# Side-chain substitutions in a minibinder against the HigB toxin

The target was HigB, the mRNA interferase toxin of a gammaproteobacterial HigB-HigA toxin-antitoxin system.

Target sequence: MHVIAKEAFERAIRQFPHDKTALLATYRALKESEYPTPETLKQTFASLDNFRFRHKWWVINIGGNNLRLIAYINFVNKRVFVKHIVTHTEYDKLNAYYRRHAQ

Starting minibinder, 81 residues: NNMTLEEGFRFLARFIDERAGNFADPTVQYEVLDAFFTVARRLRAQADELGRMVLRHIRRRAPRYAGFFERVIREILEKLQ

Folding the sequences together gives this model.
Amino acid sequence: MHVIAKEAFERAIRQFPHDKTALLATYRALKESEYPTPETLKQTFASLDNFRFRHKWWVINIGGNNLRLIAYINFVNKRVFVKHIVTHTEYDKLNAYYRRHAQ
Amino acid sequence: NNMTLEEGFRFLARFIDERAGNFADPTVQYEVLDAFFTVARRLRAQADELGRMVLRHIRRRAPRYAGFFERVIREILEKLQ
Repeated sequence: MHVIAKEAFERAIRQFPHDKTALLATYRALKESEYPTPETLKQTFASLDNFRFRHKWWVINIGGNNLRLIAYINFVNKRVFVKHIVTHTEYDKLNAYYRRHAQ
Repeated sequence: NNMTLEEGFRFLARFIDERAGNFADPTVQYEVLDAFFTVARRLRAQADELGRMVLRHIRRRAPRYAGFFERVIREILEKLQ
């Protein structure tokens, strides 16, 4: 998959150094493979879930339950646009925000 | 497959103009960036010039988002090298 923006992972590694190994592994798995469907991506990332009420928006856990990746994914064009890499606490705030601004 | 720079820019400018009223929506932002990636990949050596033209158009139509688009377009162009 084309992972845009690599900078989002680089920033996350600086912000969350204890999760560096998990962040690098996630980036590598996304970059080095193609996932034609959400089902194929879920085989690699069992935590994959659709980000509520938004078509093409997805969430993946990183470092067990420590971090959440929120991305816009075009499976046809094989592009992953990383919007957020945040703690589960910040994810809960973002989830509430996006729920109020859904559609 | 033999898209010219002018044709690529004209398509993206129209694509942006049709969506300009909804640029606050992150889905719309990424739809524009995904379309840019597709056109820039086809233009190869002219992709950098396409990026400058598209950013100029975004600065005119949606100046609030120009900084975001510049950062992501720069990374897309780096990937295409």

All structures and binding outcomes described here were computed, and none was measured.

The site lay mainly on the target's strands, where aromatic Trp57, Tyr72 and Phe81 were accompanied by basic Arg79 and Lys83. Binder helix 2 covered this surface with Pro26, Thr27, Tyr30, Leu33, Asp34, Phe37 and Thr38, while Asp25 in the preceding loop reached target Arg54. From binder helix 4, Glu75 and Lys79 met the target's N-terminal segment, Val3 to Lys6. Each step made one substitution in the working design, the best design up to that point.

## Step 1: Asp25 to Asn

With Asp25 changed to Asn, the binder was expected to bind about as tightly as the starting design. Aspartate had formed a salt bridge with target Arg54, whereas the neutral amide found no lasting partner. The ion pair apparently contributed little, as is common where water competes for the charges. Asp25 was retained.

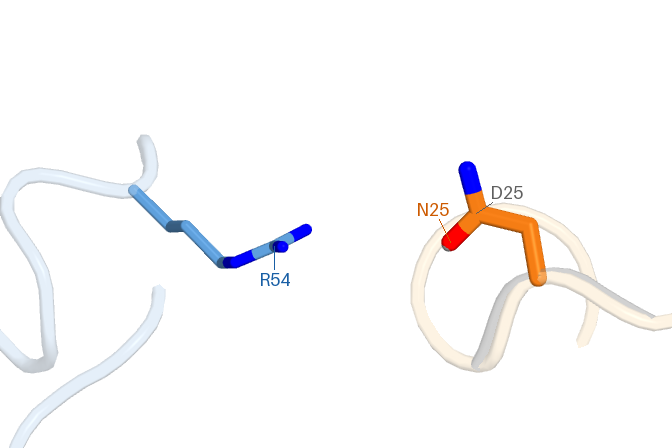
Binder Asp25 to Asn beside target Arg54, with the old side chain in gray, the new one in orange and the target residue in blue. Here and below, any dashes link polar atoms that lie close in one sampled model; only those that persist from model to model count as bonds in the text.

## Step 2: Tyr30 to Met

The Tyr30 to Met variant was predicted to perform far worse than the working design. From helix 2, the tyrosine had rested against target Trp57, Tyr72, Phe81 and Lys83. Methionine still met the aromatic residues but no longer reached Lys83. A slender, flexible chain probably filled this space less well than a flat ring, and Tyr30 stayed.

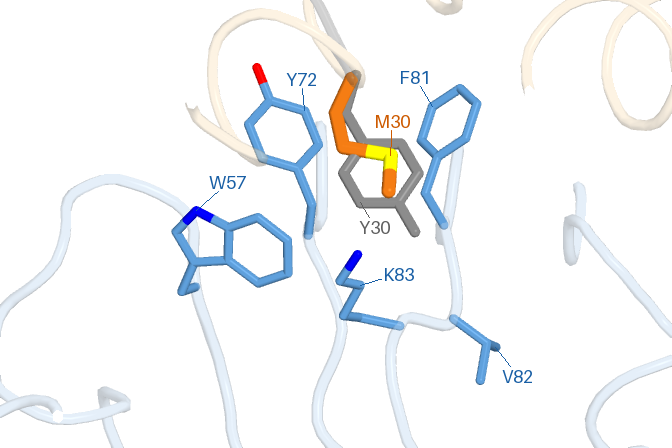
Binder Tyr30 to Met among target Trp57, Tyr72, Phe81 and Lys83.

## Step 3: Pro26 to Glu

Judged against the working design, the modeled hold of the Pro26 to Glu variant was neither firmer nor looser. Proline, at the start of helix 2, had lain against target Trp57 and Lys83. Glutamate kept the Trp57 contact and formed a salt bridge with Lys83, while binder Thr27 and Val72 gained packing on target Tyr72 and Phe81, respectively.

However, binder Asp25 lost its salt bridge, Glu75 and Lys79 lost their hydrogen bonds to the target backbone, and binder Glu78 approached the like charge of target Glu7. Gains and losses may have cancelled, and Pro26 was kept.

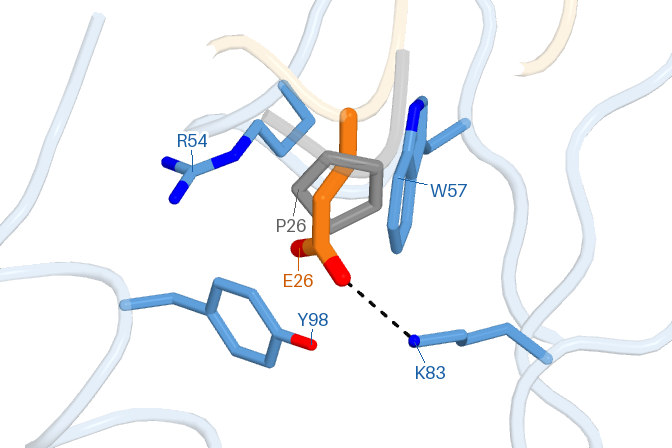
Binder Pro26 to Glu with target Arg54, Trp57, Lys83 and Tyr98.

## Step 4: Glu75 to Leu

The modeled complex suggested that Glu75 to Leu left binding essentially unchanged. On helix 4, glutamate had touched target Ala5 and accepted a hydrogen bond from the backbone of Lys6. Leucine gave up that bond and packed against target Ala5 and Glu7. Binder Ile76 gained contact with target Phe81, and binder Lys79 met target His2 but lost its bond to the Val3 backbone. Added packing seemed only to offset the lost polar contacts, and the substitution was set aside.

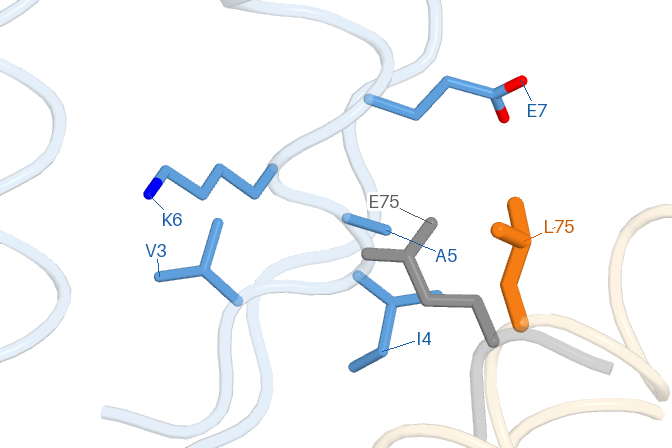
Binder Glu75 to Leu beside the target segment from Val3 to Glu7.

## Step 5: Glu75 to Asp

When the binder carried Glu75 to Asp, its predicted affinity rose. Aspartate, shorter by one methylene, preserved both the contact with target Ala5 and the hydrogen bond to the Lys6 backbone. Elsewhere, binder Tyr30 gained a hydrogen bond to the backbone of target Val82, and binder Lys79 settled against target His2.

The contacts at position 75 did not themselves explain the gain, although a shorter side chain might make the same bond while giving up less freedom of movement. Asp75 entered the working design.

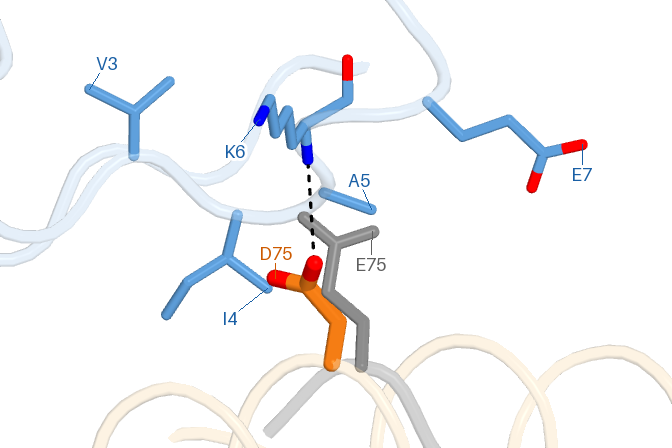
Binder Glu75 to Asp beside the target segment from Val3 to Glu7.

## Step 6: Asp25 to Asn, alongside Asp75

With Asp25 to Asn, the binder was expected to bind about as tightly as the new working design. The salt bridge to target Arg54 again disappeared, as did the contact between binder Lys79 and target His2. Neither appeared to matter much, and the working design remained as it was.

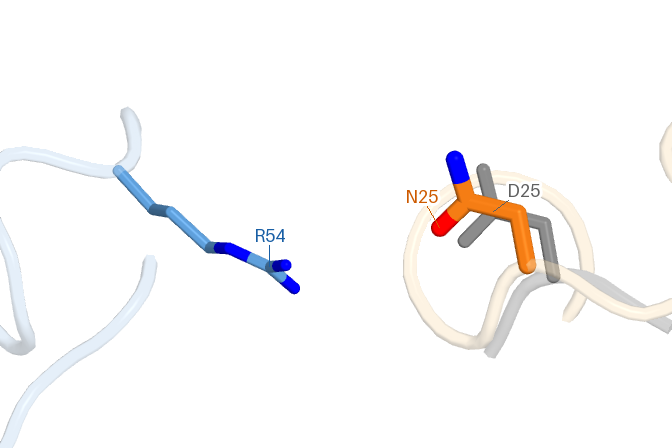
Binder Asp25 to Asn near target Arg54.

## Step 7: Tyr30 to Trp

In the predictions, the Tyr30 to Trp variant performed far worse than the working design. The indole touched target Tyr72, Phe81 and Lys83, but lacked tyrosine's contact with Trp57 and its hydrogen bond to the Val82 backbone. Binder Asp25 also parted from target Arg54. Aromatic character alone seemed insufficient, perhaps because the larger ring system could not sit as the phenol had. Tyrosine was retained.

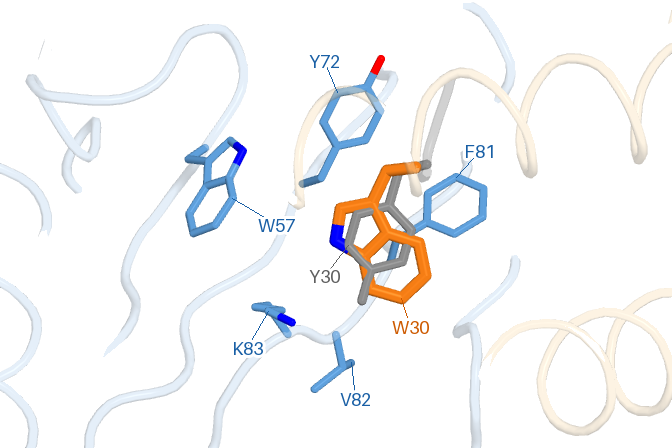
Binder Tyr30 to Trp with target Trp57, Tyr72, Phe81, Val82 and Lys83.

## Step 8: Leu33 to Phe

The Leu33 to Phe variant had a much looser computed hold than the working design. Both side chains reached from helix 2 to target Phe81, so the ring brought no new partner. Binder Tyr30 lost its bond to the target Val82 backbone, while binder Asp25 gained one to target Gln103. These changes did not readily account for so large a loss, though the extra bulk may have crowded the neighboring packing. Leu33 stayed.

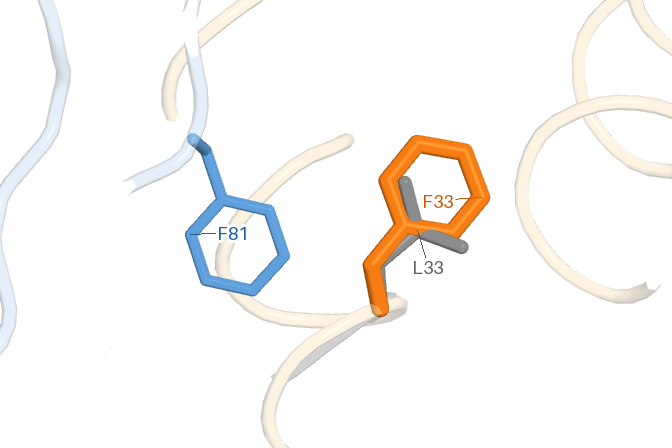
Binder Leu33 to Phe beside target Phe81.

## Step 9: Pro26 to Val

Modeling suggested that Pro26 to Val greatly loosened binding. Valine touched target Trp57 and Lys83, as proline had. Binder Thr27 gained contact with target Tyr72, while binder Asp25 and Lys79 lost theirs with target Arg54 and His2. The same losses had been tolerated in step 6, so the contacts left the result unexplained. Proline often suits the first turn of a helix, and β-branched valine may have supported that turn poorly. The substitution was discarded.

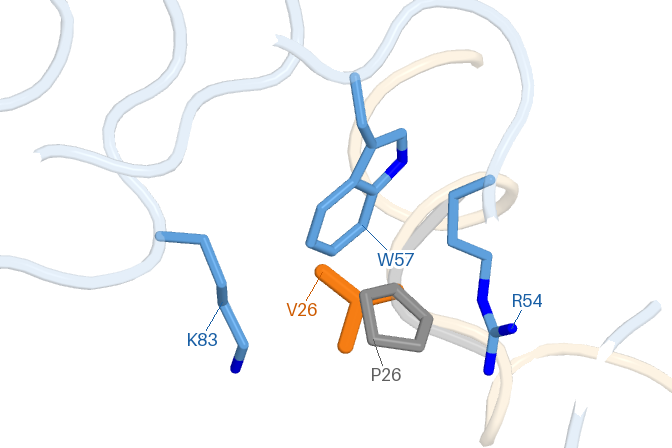
Binder Pro26 to Val with target Arg54, Trp57 and Lys83.

## Step 10: Pro26 to Gln

When the binder carried Pro26 to Gln, its predicted affinity fell. Glutamine stayed against target Trp57 and replaced proline's packing on Lys83 with a hydrogen bond. Binder Asp34 gained a bond to target Asn77, and binder Val72 met target Phe81. In exchange, binder Asp25 lost its salt bridge, and Tyr30 and Lys79 lost their bonds to the target backbone. A neutral hydrogen bond may have repaid the loss of proline less fully than glutamate's ion pair had. Pro26 remained.

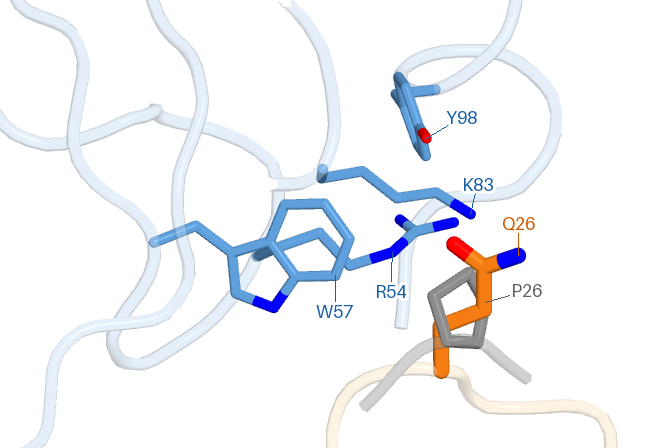
Binder Pro26 to Gln with target Arg54, Trp57, Lys83 and Tyr98.

## Step 11: Asp34 to Asn

With Asp34 to Asn, the binder was expected to bind far less tightly. This helix 2 aspartate had formed a salt bridge and a backbone hydrogen bond with target Arg79, hydrogen-bonded to Asn74, and lain against Asn74 and Phe81. The variant could not be placed reliably on the target, so its contacts were unknown. Because asparagine is nearly the same size, the likely cause was loss of the carboxylate facing Arg79. Asp34 was kept.

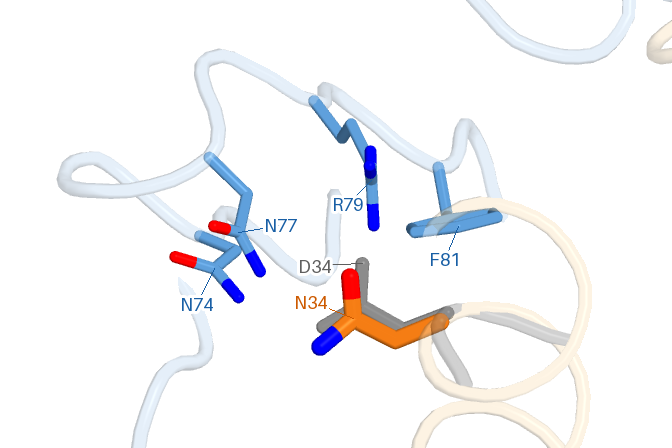
Binder Asp34 to Asn, with the variant laid onto the earlier design's pose, near target Asn74, Asn77, Arg79 and Phe81.

## Step 12: Thr27 to Trp

The Thr27 to Trp variant was predicted to fare far worse than the working design. Threonine, early in helix 2, had hydrogen-bonded to target Trp57. With tryptophan, no trustworthy arrangement of the complex emerged. Loss of the hydroxyl, the bulk of the indole, or both could have been responsible, and Thr27 stayed.

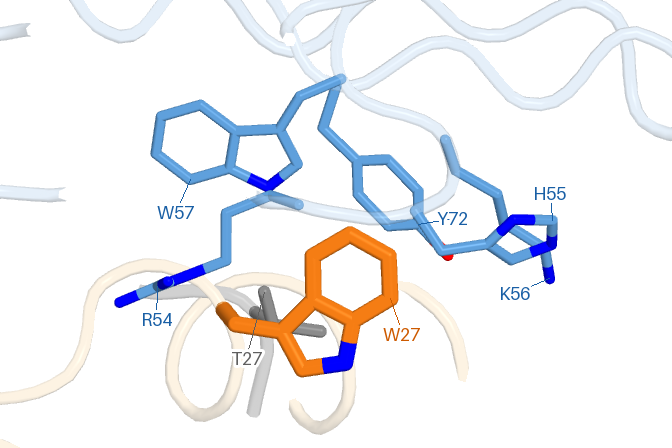
Binder Thr27 to Trp near target Arg54 through Trp57 and Tyr72.

## Step 13: Lys79 to Glu

Judged against the working design, the Lys79 to Glu variant's modeled hold was firmer. On helix 4, lysine had lain along target His2, Val3 and Ile4 and bonded to the Val3 backbone. Glutamate kept the packing on His2 and Ile4, hydrogen-bonded to His2 and formed a salt bridge with target Lys31. Reversing the charge plausibly suited this basic neighbor.

Binder Ile76 also gained contact with target Phe81. The predicted improvement came although binder Pro26, Tyr30 and Leu33 lost their respective contacts with target Lys83, the Val82 backbone and Phe81, suggesting that those interactions were dispensable. Glu79 joined Asp75 in the working design.

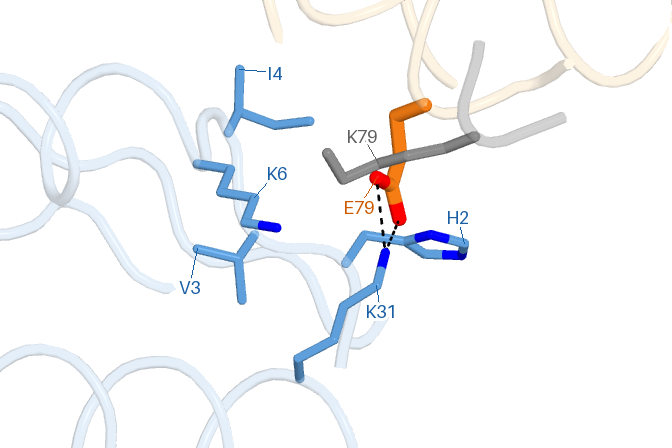
Binder Lys79 to Glu with target His2, Val3, Ile4 and Lys31.

## Step 14: Tyr30 to Ile

The modeled complex suggested that Tyr30 to Ile loosened binding. Like methionine, isoleucine maintained contact with target Trp57, Tyr72 and Phe81 but fell short of Lys83. Binder Pro26 regained that lysine, binder Ile76 left target Phe81, and binder Asp75 no longer sat near the like charge of target Glu7. Incomplete filling of the tyrosine's space again seemed the likely cost, and Tyr30 was retained.

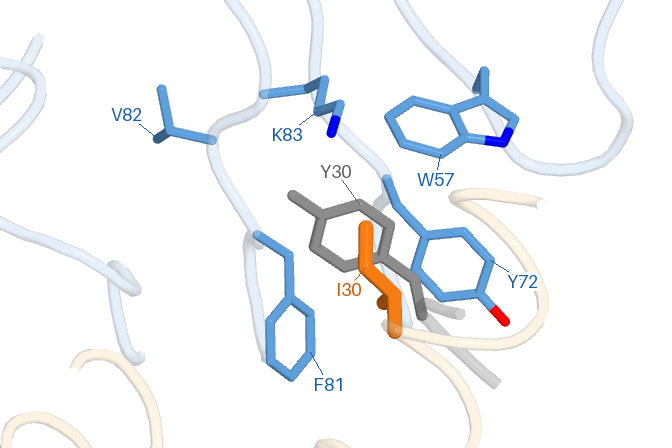
Binder Tyr30 to Ile among target Trp57, Tyr72, Phe81 and Lys83.

## Step 15: Pro26 to Glu, alongside Asp75 and Glu79

When this binder carried Pro26 to Glu, its predicted affinity held roughly steady. Proline now lay against target Trp57 and Tyr98. Glutamate kept Trp57, hydrogen-bonded to Tyr98 and paired with target Lys83. Binder Leu33 and Asp34 recovered contacts with target Phe81 and Asn77, while binder Asp25 exchanged its salt bridge for packing on target Gln103. The new contacts apparently did no more than compensate for proline, which was kept.

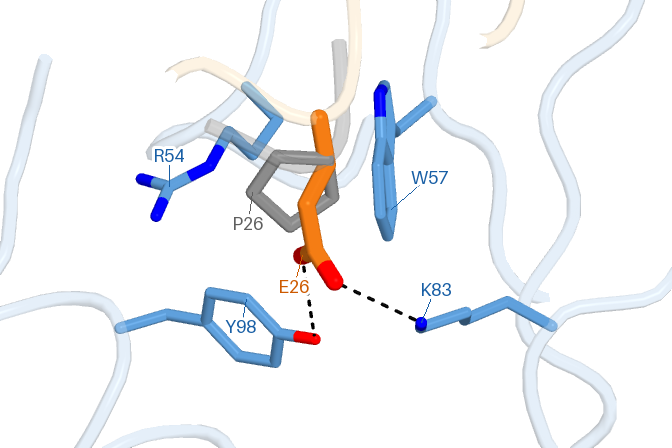
Binder Pro26 to Glu beside target Arg54, Trp57, Lys83 and Tyr98.

## Step 16: Asp25 to Asn, alongside Asp75 and Glu79

With Asp25 to Asn, the binder was again expected to bind about as tightly as the working design. The loop's salt bridge to target Arg54 dwindled to a glancing contact, supporting the inference that this charge was optional. Asp25 was left in place.

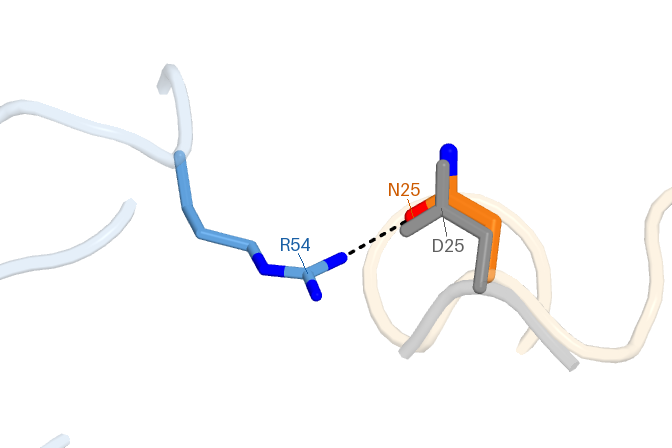
Binder Asp25 to Asn with target Arg54.

## The resulting design

The best design combined Glu75 to Asp with Lys79 to Glu, both on helix 4. It was predicted to bind far better than the starting design, and its interface was modeled with confidence.

Final sequence: NNMTLEEGFRFLARFIDERAGNFADPTVQYEVLDAFFTVARRLRAQADELGRMVLRHIRRRAPRYAGFFERVIRDILEELQ

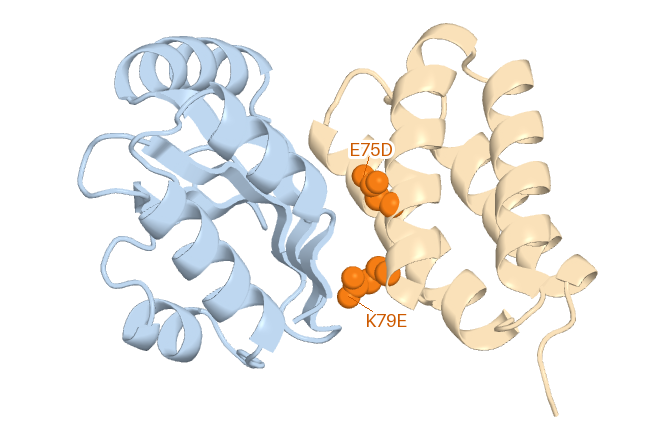
The whole final complex, with the target in pale blue, the binder in pale orange, and the substituted binder side chains Asp75 and Glu79 as orange spheres.

## What the predictions favored against HigB

Binder helix 2 appeared to carry the interface. The predictions favored tyrosine at position 30, spanning the target's aromatic patch and Lys83, and aspartate at 34, facing target Arg79. They also favored small, polar threonine at 27 and leucine at 33. Position 26 suited proline, or a glutamate that paired with target Lys83. Binder Phe37 and Thr38 contacted the target in both the starting and final designs but were never varied.

On helix 4, the predictions favored a short carboxylate at 75, bonding to the backbone of target Lys6, and glutamate at 79, reaching target His2 and Lys31. Charge mattered unevenly: neutralizing binder Asp25 had little predicted effect, whereas the same change at Asp34 was severe. The other substitutions to avoid, by these predictions, were large aromatics at 27 and 33, valine or glutamine at 26, and methionine, isoleucine or tryptophan at 30.